On the first helix of this target, a histidine sits among leucines: a polar, aromatic side chain in an otherwise greasy patch, with two glutamates close by. The target is a globin family profile domain-containing protein, and globins are best known as heme-binding helical proteins. The binder is a 90-residue helical minibinder. Every structure and every outcome described here was computed by a model; none was measured at the bench.

Target sequence: MKLSDLLSIHESLELAAERVDDLVPLVYERFFALRPDARALFGNDALGRGRMFNETLTMILECTQEVGYLEGIVEREVGDHREYGATLSMYESYFEAVVQAMQDAVGESWTPSHEESWRRQLKHLMSIVARHAQIADGPLNH

Starting binder sequence: MLRFRYRNLLLYIIRYLLSQKLTPEEIDEFEEELIEVMKEQGYSEEVIELVVDMVKEVFEEYINNGTMSDDEIARITDIYSERLKDVRED

That histidine is target H10. Around it lie target L3, L6 and L7, with E11 and E14 further along the same helix and L61 reaching in from another. In the starting model, the binder covered this patch with two helices. From helix 1, L9 and Y12 met H10, and Y16 lay over the start of the target chain. From helix 2, L34, V37 and Q41 lined up along L3, S4 and L7. The starting design was the first lead.

## L9M + L34F + V37R

The first candidate carried three mutations, and it underperformed the starting design in silico by a wide margin. Before the change, L9 rested against target H10, L34 against L3, and V37 against S4 and L7. Afterwards the model could not settle on a placement for any of the three new side chains, so there were no new contacts to read. A likely contributor was V37R, which put a positive charge where a small greasy side chain had faced a leucine, but the three mutations were never separated. The starting design remained the current lead.

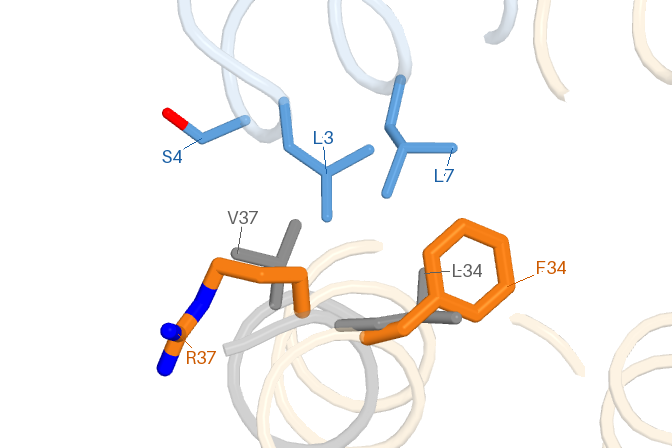
Mutations V37R and L34F near target L3, S4 and L7, with the old side chains in gray, the new ones in orange and the target's residues in blue. Each close-up shows one of several predicted models, with close polar atoms joined by dashes; a bond that most other predictions lack is treated as absent in the text.

## V37L

This candidate changed one residue in the middle of helix 2, and it outperformed the lead in silico. V37 had touched target S4 and L7. L37 kept both and added L3. The probable reason is size: leucine is longer than valine and just as greasy, so it could cover more of a leucine-rich surface. Because the mutation was made alone, the predicted gain belongs to it. Elsewhere, binder Q41 picked up a side-chain hydrogen bond to the backbone of target L7. V37L was carried forward into the new lead.

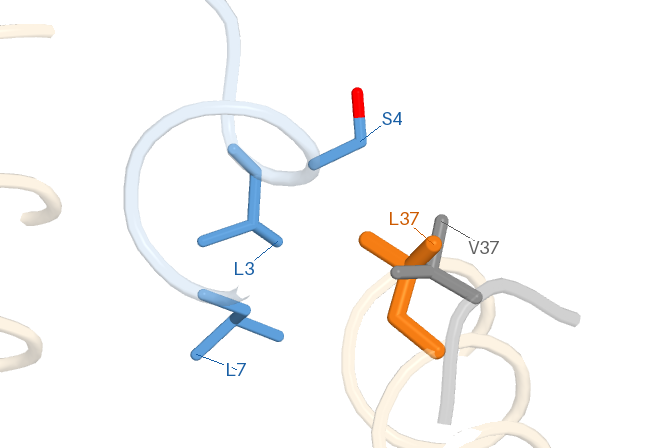
Mutation V37L beside target L3, S4 and L7.

## N8Q + L37T + Q41T

Here a loop residue and two helix 2 residues changed together, and the candidate underperformed the current lead in silico. T37 still met target S4 and L7 but lost L3. T41 stayed against L7 and E11 but gave up the hydrogen bond to the L7 backbone. Q8, in the loop before helix 1, made only marginal contact, as N8 had. The binder also moved on the target, and Y6 gained a hydrogen bond to E14, which evidently did not compensate. Threonine is smaller and more polar than leucine, which may explain part of the loss at position 37. The lead stayed as it was.

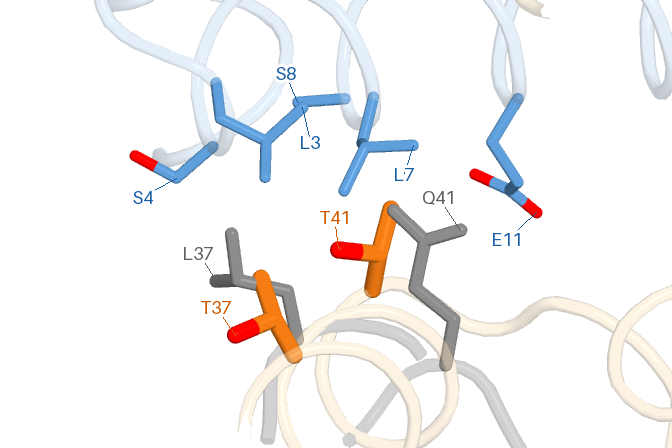
Mutations Q41T and L37T near target L3, S4, L7, S8 and E11.

## Y6K + Y12D

This pair, one mutation in the loop and one on helix 1, outperformed the current lead in silico. Y12 had spread over target L6, H10 and L61; D12 kept only H10. Position 6 had no lasting contact with the target either before or after. The binder settled differently, and its R3 and F4 now reached target D21 and D22. On contacts at position 12 alone, this looks like a loss. One plausible inference is that a negatively charged aspartate suits a histidine neighbor, but the two mutations came together and the credit cannot be divided. Both were carried forward.

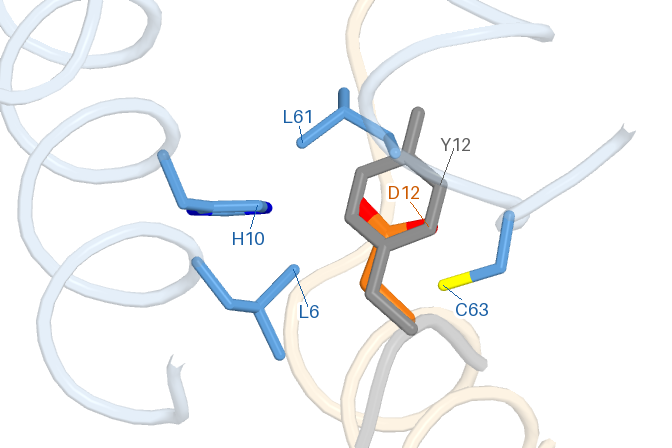
Mutation Y12D near target L6, H10, L61 and C63.

## Y16L + L37F

Changing one residue on each of the two contacting helices gave a candidate that underperformed the current lead by a large margin in silico. Y16 had lain over target M1, K2, L3 and L6, with side-chain hydrogen bonds to the backbone of M1 and L3. L16 lost those bonds and the contact with K2. On helix 2, F37 kept S4 and L7 but lost L3. The flat, bulky ring of phenylalanine may have fitted poorly where leucine had sat, though the data cannot say which mutation did more harm. Neither was kept.

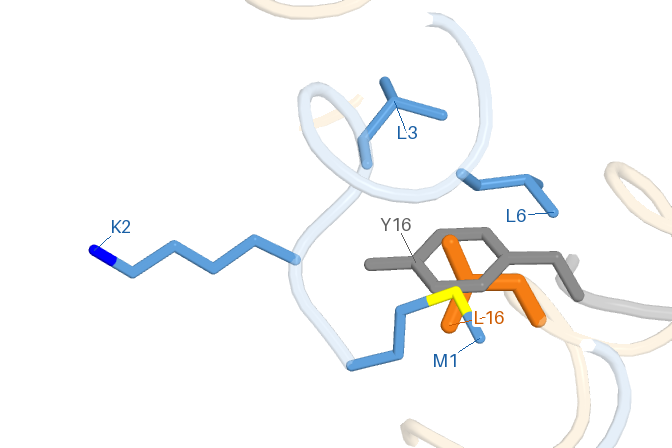
Mutation Y16L near target M1, K2, L3 and L6.

## L9N + Q41H

This candidate also underperformed the current lead in silico. N9, on helix 1, still touched target H10 and gained a hydrogen bond to E14. H41, on helix 2, stayed against L7 and E11 but lost the hydrogen bond to the L7 backbone. New contacts appeared around target T64, Q65 and E66, while binder R3, F4 and E33 each lost one. Swapping a greasy leucine for a polar asparagine may have cost more than the new hydrogen bond returned, but that remains a guess while the two mutations are joined. The lead did not change.

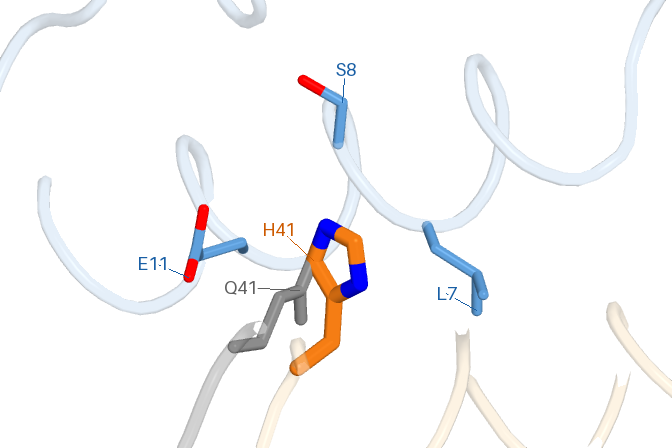
Mutation Q41H near target L7, S8 and E11.

## R7K + D12F

With an aromatic ring back at position 12, this candidate underperformed the current lead in silico. F12 recovered target L6 and L61 while keeping H10, much as the original tyrosine had. Meanwhile R7, in the loop, had rested on L61 and formed a salt bridge with E62; K7 held neither. The binder shifted, and its R3 and F4 let go of D21 and D22. More greasy contact at position 12 did not bring a better prediction, perhaps because the charge beside H10 was gone, though the loss of R7 clouds the reading. D12 and R7 stayed in the lead.

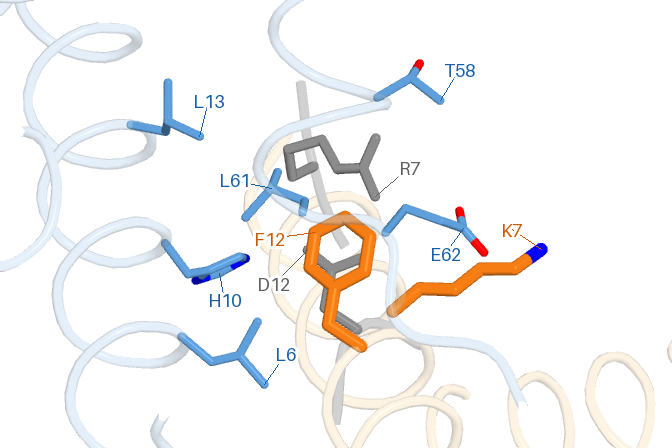
Mutations D12F and R7K near target L6, H10, L13, T58, L61 and E62.

## L9H + L37Q

This candidate fell far short of the current lead in silico. By its contacts, H9 looked busy: it met target L7 and H10 and hydrogen-bonded to E14. Q37, by contrast, kept only S4 and lost both L3 and L7. R88, on the binder's last helix, gained a salt bridge with E14, while R3 and F4 again lost D21 and D22. The likeliest weakness was a polar glutamine facing two leucines, although the histidine at position 9 may share the blame. Both mutations were dropped.

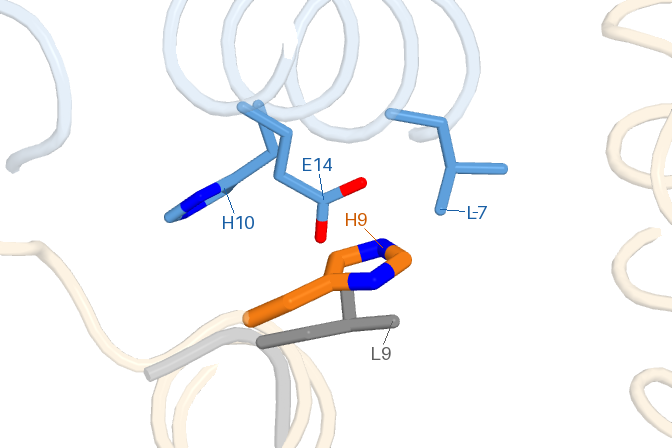
Mutation L9H near target L7, H10 and E14.

## Y16F

Removing a single hydroxyl group from the tyrosine on helix 1 left the candidate level with the current lead in silico. F16 lost the side-chain hydrogen bonds to the backbone of target M1 and L3 but kept every packing contact: M1, K2, L3 and L6. Since nothing else was altered, the inference is fairly direct: the ring seems to matter more here than the hydroxyl. With no gain to bank, the lead kept Y16.

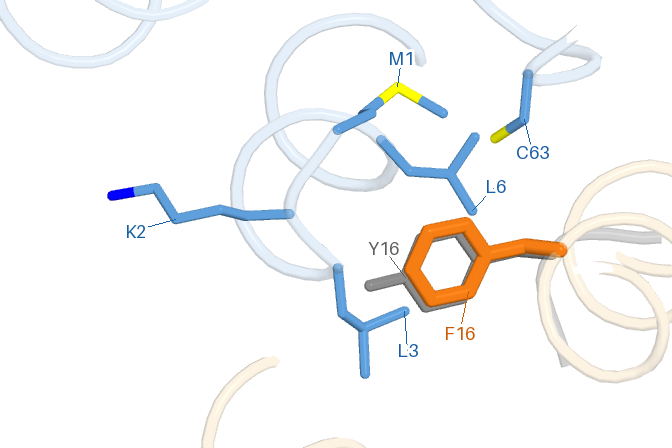
Mutation Y16F near target M1, K2, L3, L6 and C63.

## E31L

This helix 2 mutation performed on a par with the current lead in silico. Neither E31 nor L31 had any lasting contact with the target, and nothing else at the interface changed. A side chain that does not reach the target has little direct way to affect binding, which fits the flat result. E31 stayed.

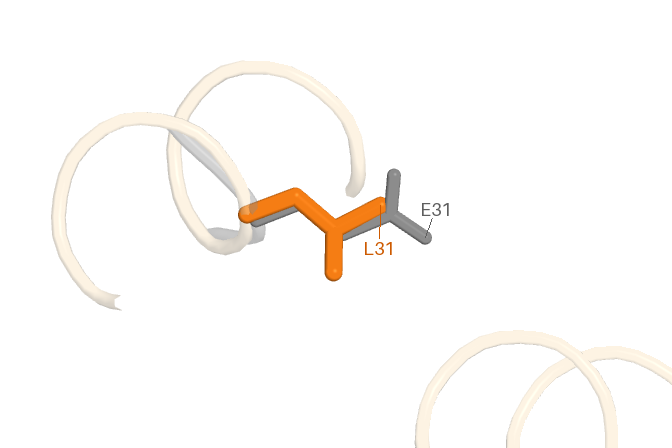
Mutation E31L, with no target residue close enough to be drawn.

## L9M + Y16N + Q41D

These three mutations together underperformed the current lead by a long way in silico. M9 actually touched more of the target, adding L7 to H10. N16 kept only one backbone hydrogen bond, to M1, and contact with L6, losing K2 and L3. D41 placed a negative charge near target E11, which is also negative. That repulsion, together with the lost ring at position 16, offers a reasonable explanation, but the shares cannot be assigned. The lead was unchanged.

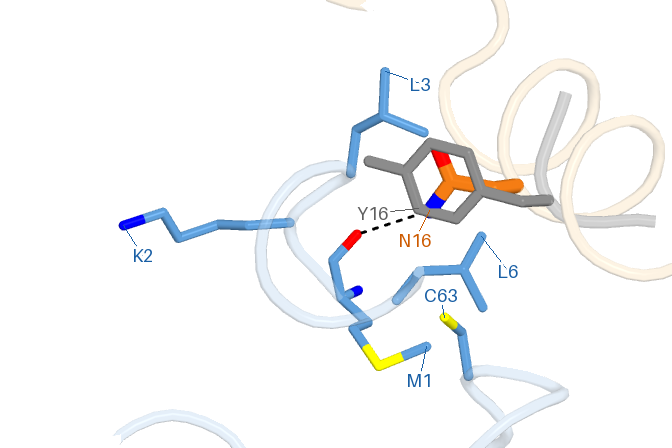
Mutation Y16N near target M1, K2, L3, L6 and C63.

## R7K + N8D + L37E

This candidate underperformed the current lead in silico. E37 held on to target S4 but lost L3 and L7. K7 again lost L61 and the salt bridge with E62, and D8 grazed H10 just as N8 had. The binder shifted; K6 found a salt bridge with E14, while R3 and F4 lost D21 and D22. A charged glutamate among leucines is the simplest suspect, with R7K as a possible accomplice. None of the three was carried forward.

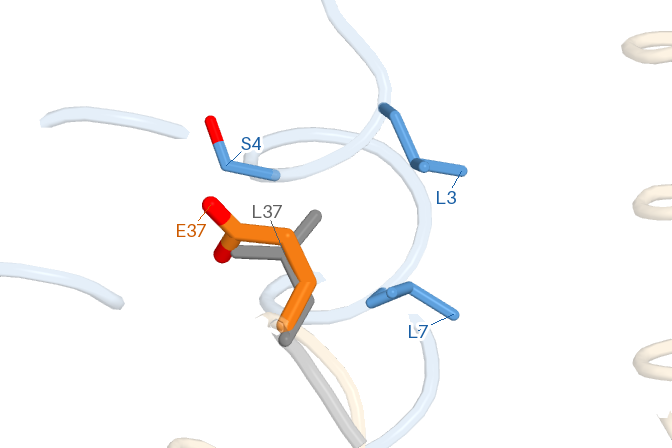
Mutation L37E near target L3, S4 and L7.

## Q41I + F59Y + E82K

Three mutations on three different helices outperformed the current lead in silico. Only position 41, on helix 2, met the target. Q41 had touched L7 and E11 and hydrogen-bonded to the L7 backbone; I41 gave up that bond and kept both contacts. Y59 and K82 had no lasting contact, like the residues they replaced. A salt bridge also appeared between binder R88 and target E14. A greasy isoleucine beside L7 is a sensible explanation, but the other two mutations were not tested separately. All three entered the new lead.

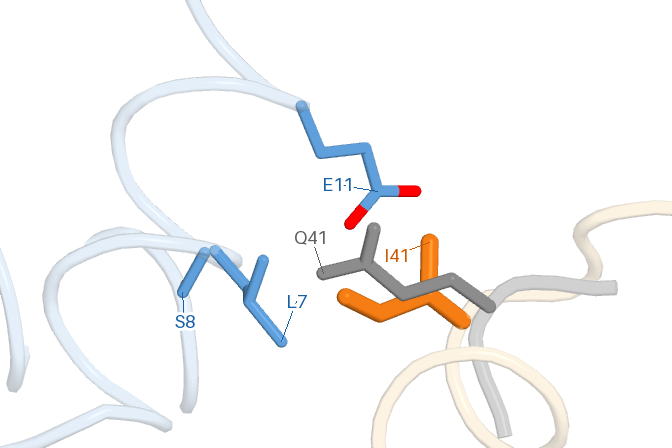
Mutation Q41I near target L7, S8 and E11.

## Y16F, on the new lead

Repeated on the updated lead, this mutation again came out about even in silico. F16 lost the hydrogen bonds to the backbone of target M1 and L3 and kept its contacts with M1, K2, L3, L6 and C63. Binder L2 also lost its touch on G50. The result supports the earlier inference that the ring does most of the work. Y16 remained in the lead.

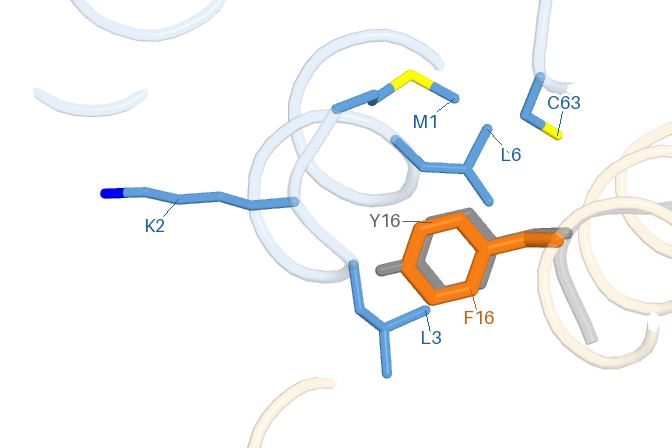
Mutation Y16F, made on the updated lead, near target M1, K2, L3, L6 and C63.

## R7Y + D12I + K21R

This candidate underperformed the current lead in silico, despite a wealth of new contacts. Y7 kept L57 and L61, added T58 and E62, and hydrogen-bonded at N54 and T58. I12 covered L6, H10 and L61, but D12's hydrogen bond to H10 was gone. Position 21, in the loop after helix 1, mattered little by contact. Losing the polar partner for H10 may have hurt, yet the contacts as a whole do not explain the result. The lead held.

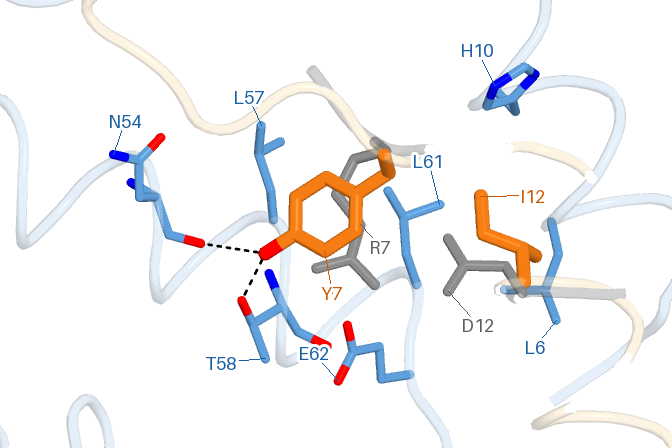
Mutations R7Y and D12I near target L6, H10, N54, L57, T58, L61 and E62.

## Y16F + D86A

This candidate was roughly equal to the current lead in silico. F16 behaved as before, losing two backbone hydrogen bonds and keeping its packing contacts. Position 86, on helix 4, had no lasting contact with the target as either aspartate or alanine, so a small effect is unsurprising. The lead stood.

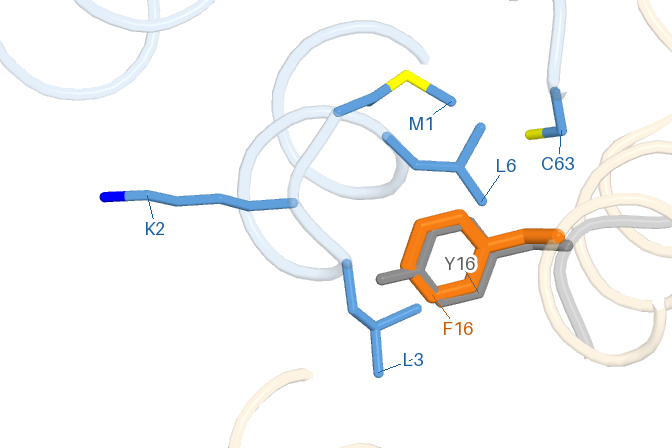
Mutation Y16F, from the candidate that also carried D86A, near target M1, K2, L3, L6 and C63.

## The overall best

The best design was therefore the one that joined V37L, Y6K + Y12D, and Q41I + F59Y + E82K. It outperformed the starting design by a wide margin in silico, and its interface was predicted with confidence.

Final binder sequence: MLRFRKRNLLLDIIRYLLSQKLTPEEIDEFEEELIELMKEIGYSEEVIELVVDMVKEVYEEYINNGTMSDDEIARITDIYSKRLKDVRED

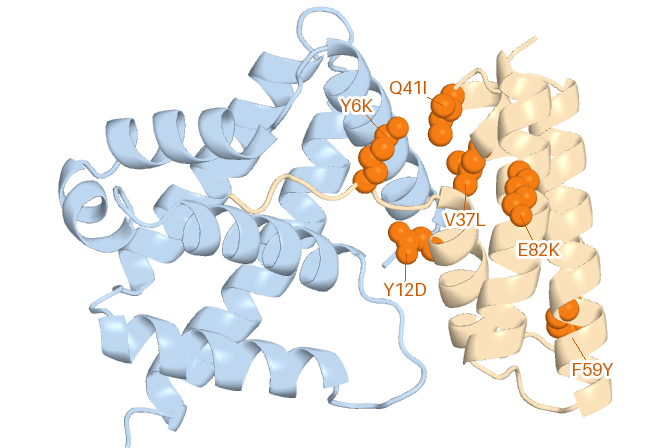
The whole final complex, with the target in pale blue, the binder in pale orange, and the side chains that differ from the start shown as orange spheres.

## What this target wants from a binder

The predictions favor a greasy ridge on helix 2 facing target L3, S4 and L7. Position 37 carries much of it and favors leucine: the step up from valine was tested alone, while threonine, phenylalanine, glutamine and glutamate all appeared in weaker combinations, as arginine did in place of the original valine. Position 41, near L7 and E11, seems to favor isoleucine, with some doubt because it arrived in company. An acid there, close to E11, is best avoided.

On helix 1, position 16 favors an aromatic ring over the start of the target chain. Tyrosine and phenylalanine scored alike, whereas leucine and asparagine came with large predicted losses, always beside other mutations. Position 12 appears to favor aspartate near H10 over tyrosine, phenylalanine or isoleucine, though no comparison isolated it. Leucine is the safest choice at position 9, since methionine, asparagine and histidine appeared only in losing combinations. Arginine at position 7 deserves the same caution.

The broader lesson is that counting contacts can mislead. Several candidates gained hydrogen bonds or salt bridges and still fell behind, so the predictions favor matching the character of each spot: greasy against the leucines, aromatic at the chain start, and probably acidic beside the histidine.